A nanobody against a putative ABC transporter ATP-binding protein from Actinoplanes

The target sequence: MPVLTATAAGVRHHRRWLFHDLDVTVSPGDKVAIIGPPGSGRTTVLLALTRRFRLSAGQVQLDGAAALGHVPGVSEPENVLTAAELVRERSLLEGRPPRQQVDWHGLDPALRGFELSPYQRQVLGLIQAQVAQPQLIALDAIDEGLNAAEREQLQALIDEIAATGVAVLMTARDIDETRVATVIRLGGDQ

The starting nanobody, numbered sequentially along the chain rather than by an antibody scheme: QVQLQESGGGLVQAGGSLRLSCAASGITSGPSKRAWYRQTPGKQRERIAIIKSRNKTIYVDSVKGRFTISRDDAKNTMYLQMNSLIPEDTAVYYCNLNARASVVIRQFWGRGTQVTVSS

Backbone model:
Amino acid sequence: MPVLTATAAGVRHHRRWLFHDLDVTVSPGDKVAIIGPPGSGRTTVLLALTRRFRLSAGQVQLDGAAALGHVPGVSEPENVLTAAELVRERSLLEGRPPRQQVDWHGLDPALRGFELSPYQRQVLGLIQAQVAQPQLIALDAIDEGLNAAEREQLQALIDEIAATGVAVLMTARDIDETRVATVIRLGGDQ
Amino acid sequence: QVQLQESGGGLVQAGGSLRLSCAASGITSGPSKRAWYRQTPGKQRERIAIIKSRNKTIYVDSVKGRFTISRDDAKNTMYLQMNSLIPEDTAVYYCNLNARASVVIRQFWGRGTQVTVSS
């Protein structure tokens, strides 16, 4: 049973389609990449597929909870809060008891938002997204500001999460496409 | 539901040949690309040969001239003829099909077949 079904989905701005006729089905544990150059609409597609951006055409059906991880400008850590405080805040917002043990994946929970590297923001975003025990997690710009080792570390963590049955939707300019079931390629040639 | 199954792997002496087959079942509508990948332990999966619509082929340098990808559309089967094998060709070989509908590309993989080239 799919966790996400998009049917003829489209978003229009000033009579120009950012995208249209988007049909995609996401199953539990699927990894889906939205890739393309800067300005191609990757974040808009991500937000539309998680029903955080209004469609102009078509529909998106979610079967269960879709949670955002790190999405710059939309869902990102406040500068003054520590990682521990941000996870606790997410637990309160989701109506969940604070977890007794959090796997920080090497992230120092005392670091404040302004101290986090791009990689650390992605890791924190995954930890925060998992609080809701979602069927789908969405991550934006997973390549931005990460070196090659950090990209592999993040991808390995994404693979671990997906292996538990959580679907993961991610954006990037480029990724190792062999690690995903579906690629949505924007702004590119056919 | 597209399913891919590789066959033809095994143990072969250096200098020998093998022919891998990849049978596809299920319906794929629209244009698709087919490819062979290989993977050695500890390394990323490497695409080594592509066959596009209209039978255009692309090879990585390490196999060019030794490997030939082909397809038989009547049997819905893709092949990889591997000649002049060397121990460095030892890997698990995967067949891959990318089915494209507009901007959406769905990827399908076989389970892989082991090729071992003895020195």
């Amino acid at each position: 049973m799919p966790v996400l079904t998009a049917t003829a989905a489209g978003v229009r701005h000033h009579r120009r389609w950012l995208f249209h006729d988007l049909d995609v089905t996401v199953s539990p544990g699927d990894k889906v990449a939205i890739i393309g150059p800067p300005g191609s609409g990757r974040t808009t597609v991500l937000l539309a597929l998680t029903r955080r951006f209004r469609l102009s055409a078509g529909q998106v059906q979610l079967d269960g909870a879709a949670a955002l991880g790190h999405v710059p400008g939309v869902s990102e850590p406040e500068n003054v809060l520590t990682a521990a405080e941000l996870v606790r805040e997410r637990s309160l917002l989701e109506g969940r008891p604070p977890r007794q043990q959090v796997d920080w994946h090497g992230l120092d929970p005392a670091l404040r938002g302004f101290e986090l590297s791009p990689y650390q923001r992605q890791v924190l975003g995954l930890i925060q997204a998992q609080v809701a025990q979602p069927q789908l997690i969405a991550l934006d710009a997973i390549d931005e500001g990460l070196n090659a080792a950090e990209r592999e570390q993040l991808q390995a963590l994404i693979d671990e999460i997906a292996a538990t049955g959580v679907a993961v939707l991610m954006t990037a300019r480029d990724i190792d496409e062999t690690r995903v079931a579906t690629v949505i390629r924007l702004g590119g040639d056919q | 539901q597209v399913q891919l199954q590789e066959s033809g792997g095994g143990l072969v002496q250096a200098g020998g040949s093998l022919r891998l087959s990849c049978a596809a079942s299920g319906i794929t509508s629209g244009p698709s690309k087919r490819a062979w990948y290989r993977q050695t332990p500890g390394k990323q999966r490497e695409r080594i040969a592509i066959i596009k619509s209209r039978n255009k082929t692309i090879y990585v340098d390490s196999v060019k001239g030794r490997f030939t990808i082909s397809r038989d559309d009547a049997k819905n089967t893709m092949y990889l003829q591997m000649n002049s094998l060397i121990p460095e060709d030892t890997a698990v070989y995967y067949c891959n099909l990318n089915a494209r509908a507009s901007v959406v590309i769905r990827q399908f993989w076989g389970r892989g077949t082991q090729v071992t080239v003895s020195s």

The structures here were modeled, not measured, and every effect on binding is a prediction drawn from them.

The first trial made R100H/R106V in the nanobody's CDR3. R100 lay near the like charge of target R185, and R106 only grazed target A181 and T182. The pair was predicted to impair binding severely. The variant could not be placed reliably on the target, and neither change could be blamed alone. The starting design remained the reference, the design against which the next change was judged.

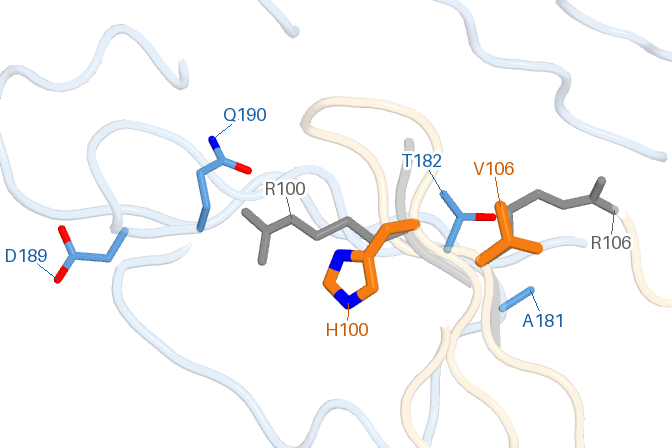
R100H/R106V laid onto the earlier design's pose near target A181, T182, D189 and Q190, with old side chains gray, new ones orange and target residues blue. Only one of the repeated predictions is pictured each time, with dashes for its possible hydrogen bonds; a bond that most other predictions lack is treated as absent in the text.

R100N changed only the arginine near target R185, substituting a small neutral amide. This variant was a far poorer predicted binder, again without a dependable pose, and was dropped. Removing a positive charge from beside another might have been expected to help, so the contacts did not explain why the arginine mattered.

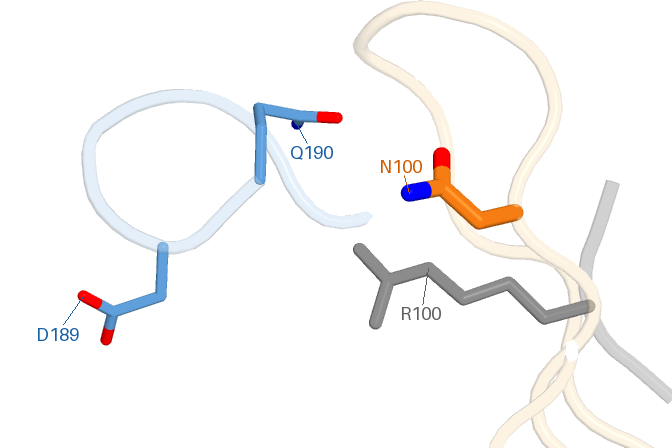
R100N, shown with target D189 and Q190.

Further along CDR3 came V103Q. The valine's main chain hydrogen-bonded to that of R185, in a target strand. By the model, the glutamine variant was much less likely to bind, and no convincing complex formed. Glutamine has the same backbone groups to offer, so the trouble probably lay in putting a polar side chain where a nonpolar one had been.

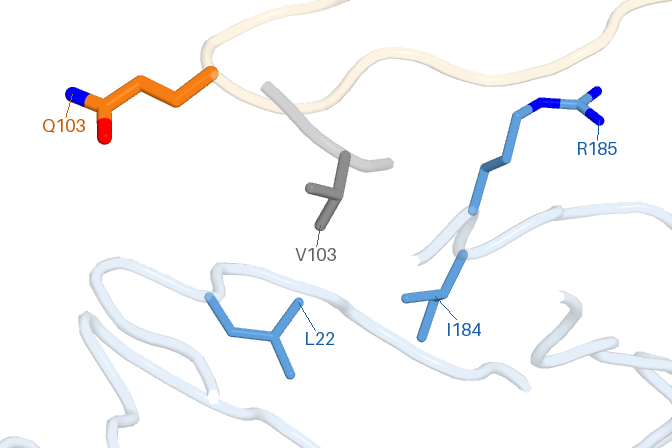
V103Q superimposed on the earlier design's pose, with target L22, I184 and R185.

V103T altered the same backbone-paired residue more subtly, exchanging a methyl group for a hydroxyl. It underperformed badly in silico, with no trustworthy pose, and the valine stayed. Since threonine keeps valine's size and branching, this pointed to polarity rather than shape as the problem.

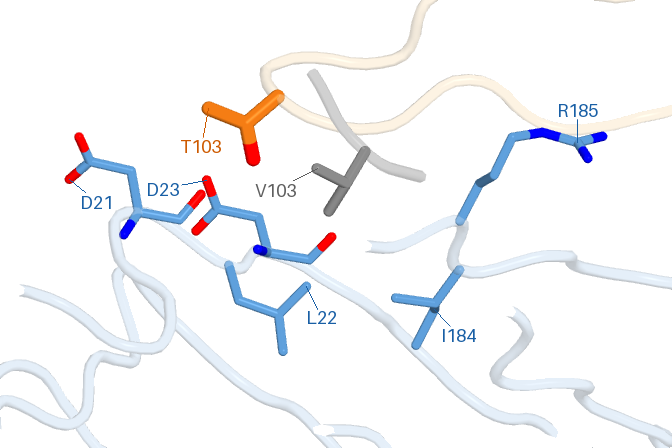
V103T laid onto the earlier design's pose beside target D21, L22, D23, I184 and R185.

Next was I105T, also in CDR3. The isoleucine made a backbone hydrogen bond with target V183 and rested against target R185. Predicted binding was essentially unchanged, and the reference stood. Threonine kept the backbone bond but lost the contact with R185, which suggested that the main chain did most of the work here.

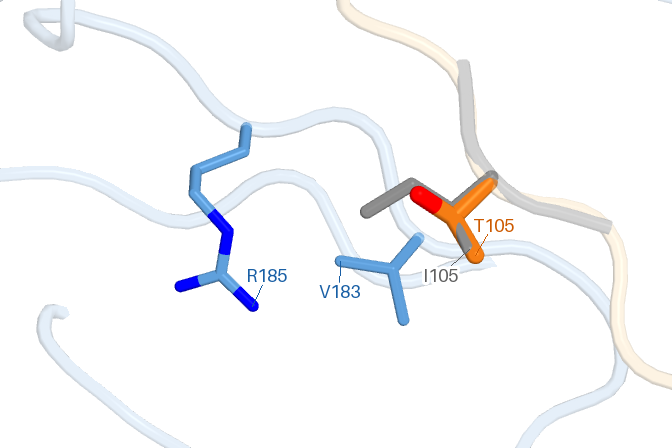
I105T, with target V183 and R185.

Q107N shortened a CDR3 glutamine by one methylene. Q107 hydrogen-bonded to the backbone of target E177 and V180, and its own main chain paired with target A181. The change was predicted to weaken binding and was set aside. The pose became uncertain, but perhaps the shorter amide could neither reach those backbone groups nor offer much nonpolar surface instead.

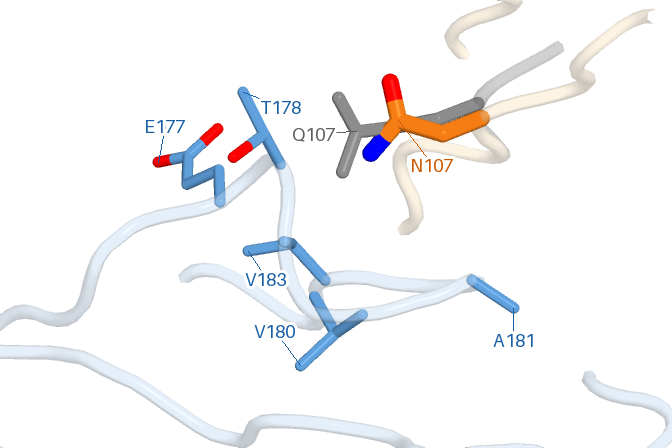
Q107N among target E177, T178, V180, A181 and V183.

V103I added one carbon to the valine whose backbone paired with target R185. The variant was a better predicted binder and became the reference. I103 kept the backbone bond and now also packed against target L22 and I184. The extra carbon seemed to reach a hydrophobic patch, which would also account for the poor showing of glutamine and threonine.

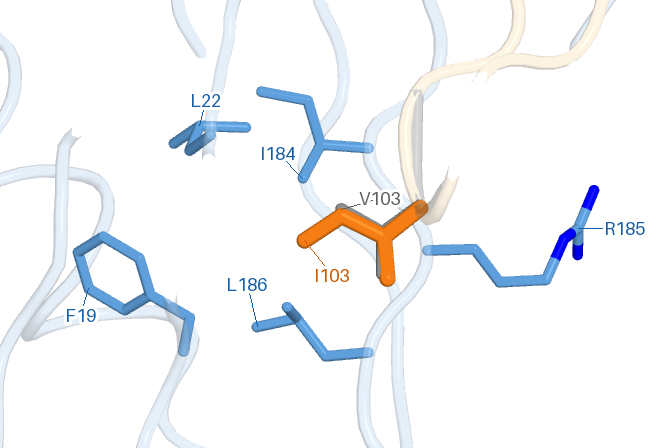
V103I, with target F19, L22, I184, R185 and L186.

T28I moved to CDR1, where the threonine had no persistent contact with the target. It made no appreciable difference in silico and was not kept. The isoleucine found no partner either, and a larger hydrophobic side chain presumably had nothing to contribute so far from the interface.

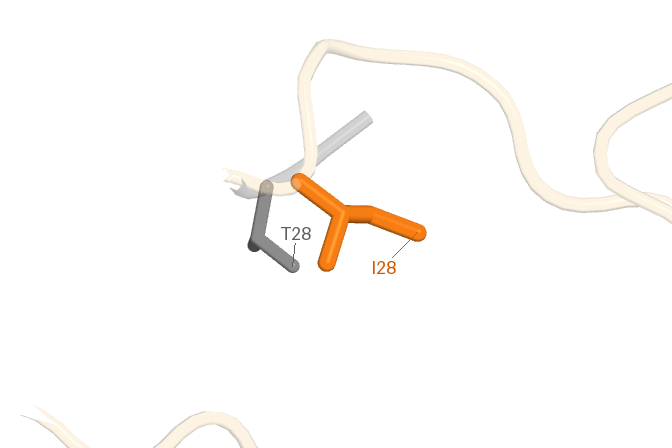
T28I, with no target residue near enough to be drawn.

K33S/N98Q combined a change in CDR1 with one in CDR3. Neither original residue touched the target consistently. Together the changes were predicted to improve binding, and both joined V103I in the reference. S33 and Q98 made no steady target contacts either, so the interface did not explain the gain. An effect on the nanobody's own loops was possible, but neither change could be credited individually.

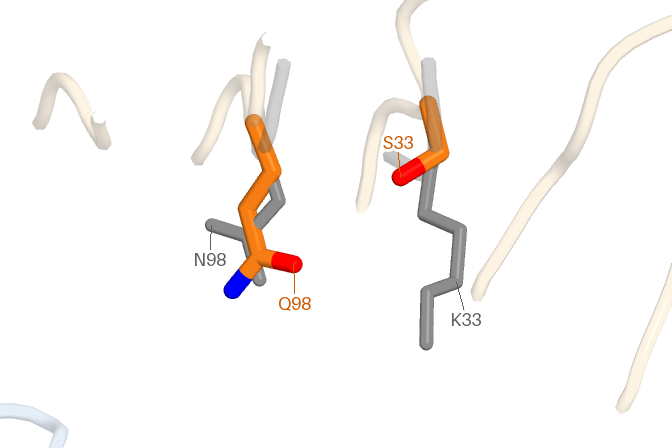
K33S/N98Q, with no target residue within drawing range.

In I103A/I105L, both residues being replaced had backbone bonds to the target strand, I103 with R185 and I105 with V183, and I103 also lay against target L22 and I184. The variant underperformed the reference in silico and was discarded. The backbone bonds survived, but alanine lost the packing on L22 and I184. That loss was the likelier cause, given that position 105 had tolerated threonine, although the leucine could not be ruled out.

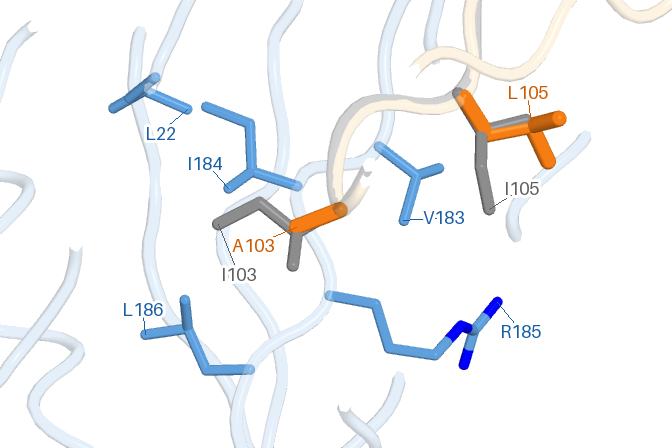
I103A/I105L, shown with target L22, V183, I184, R185 and L186.

I103F/Q107R enlarged two CDR3 side chains. I103 packed against target L22 and I184, while Q107 hydrogen-bonded to the backbone of target E177 and V180 and both touched and paired with A181. The model made this variant less likely to bind, so the reference was retained.

Its contacts nevertheless looked generous. F103 extended its packing to target R185 and L186, the nanobody's I105 settled against target V183 and R185, and R107 packed against target E177 and formed a salt bridge with it. The main-chain pairing held at both changed positions. However, R107 gave up the glutamine's other hydrogen bonds and brought a positive charge close to target R185. That repulsion, or an awkward fit of the aromatic ring, may have outweighed the gains, but the trial could not separate them.

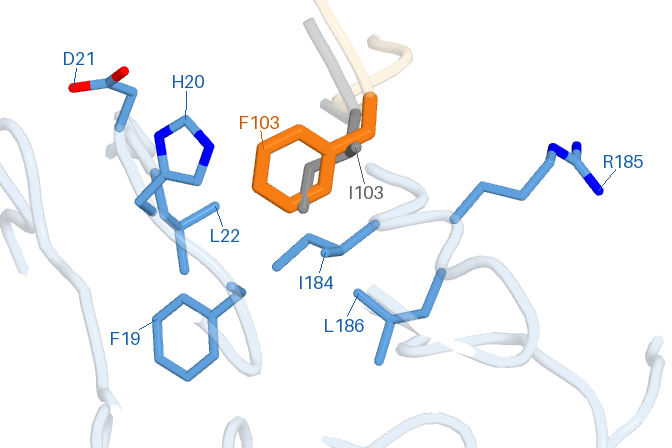
The I103F change, with target F19, H20, D21, L22, I184, R185 and L186.

Q107I put a branched hydrocarbon in place of the glutamine that bonded to the backbone of target E177 and V180 and lay against A181. It was predicted to strengthen binding and was carried into the reference. I107 kept the main-chain bond to A181 and packed against both A181 and E177, while the nanobody's Q98 gained a hydrogen bond to target E177. The glutamine's polar contacts were thus replaceable. Nonpolar packing probably suited this spot better, without arginine's charge, and the new bond from Q98 may have helped.

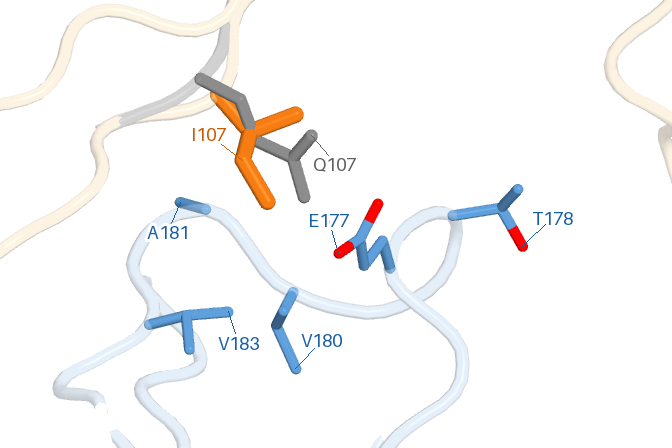
Q107I, with target E177, T178, V180, A181 and V183.

I105V trimmed a carbon from the isoleucine, which in this reference both paired with target V183 through the backbone and packed against it. The variant was about as good a predicted binder as the reference, and I105 was kept. Valine held the hydrogen bond and lost the packing, echoing the threonine result: this side chain's contacts seemed to count for little.

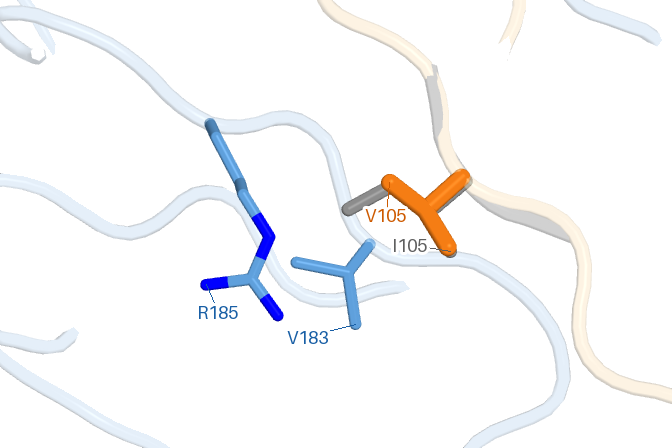
I105V beside target V183 and R185.

Q98N restored the original asparagine in place of the glutamine that now hydrogen-bonded to target E177. Predicted binding held steady, and Q98 stayed. Asparagine made the hydrogen bond too, so either amide apparently served. This hinted that K33S had mattered more in the earlier pair, although Q107I had since altered the surroundings.

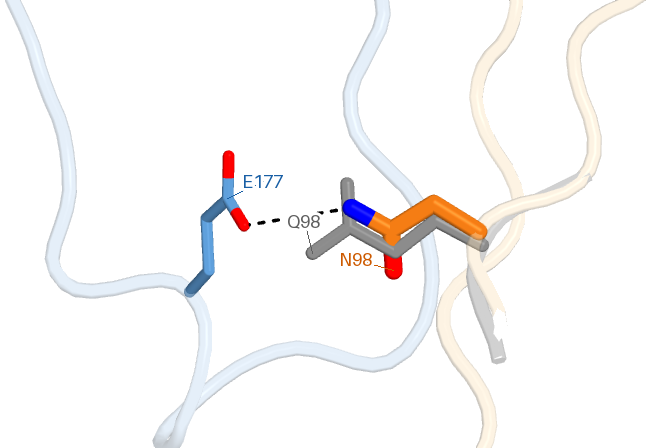
Q98N, shown with target E177.

I103D placed a carboxylate where the isoleucine packed against target L22 and I184 and paired with the backbone of R185. The change was predicted to impair binding sharply and was rejected. No reliable pose emerged. Despite the nearby target arginine, a charged group was probably too costly to bury against the hydrophobic patch, in keeping with the other polar residues tried here.

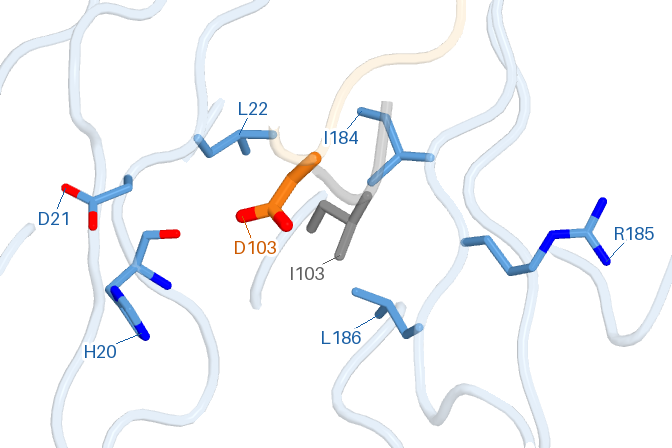
I103D overlaid on the earlier design's pose, with target H20, D21, L22, I184, R185 and L186.

The best design overall carried K33S/N98Q/V103I/Q107I. It was a far better predicted binder than the start, with a confidently modeled interface.

Its sequence: QVQLQESGGGLVQAGGSLRLSCAASGITSGPSSRAWYRQTPGKQRERIAIIKSRNKTIYVDSVKGRFTISRDDAKNTMYLQMNSLIPEDTAVYYCNLQARASIVIRIFWGRGTQVTVSS

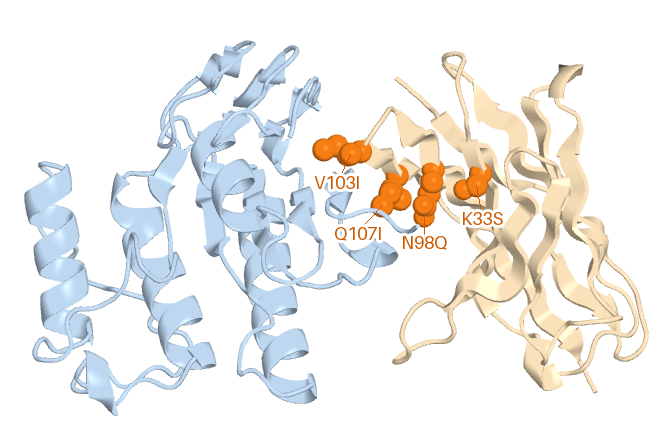
The whole final complex, with the target pale blue, the nanobody pale orange and the side chains that differ from the start as orange spheres.

The predictions favored a CDR3 running alongside the target's strand and the loop leading into it, with nanobody positions 103, 105 and 107 making backbone hydrogen bonds to target R185, V183 and A181. Position 103 did best with isoleucine, packed against target L22 and I184, and position 107 with isoleucine against target E177 and A181. Position 105 accepted isoleucine, valine or threonine, and either amide at 98 could bond to target E177. In the framework, Y37 and W109 rested on target T178 and Q44 hydrogen-bonded to target E152, though none of these was varied.

The model also favored keeping R100, despite its like-charged neighbor, and S33 belonged to a favorable pair, both for reasons the contacts did not reveal. The changes to avoid were polar or charged residues at 103 and asparagine at 107. Alanine or phenylalanine at 103 and arginine at 107 were also suspect, although each was tried only alongside another change.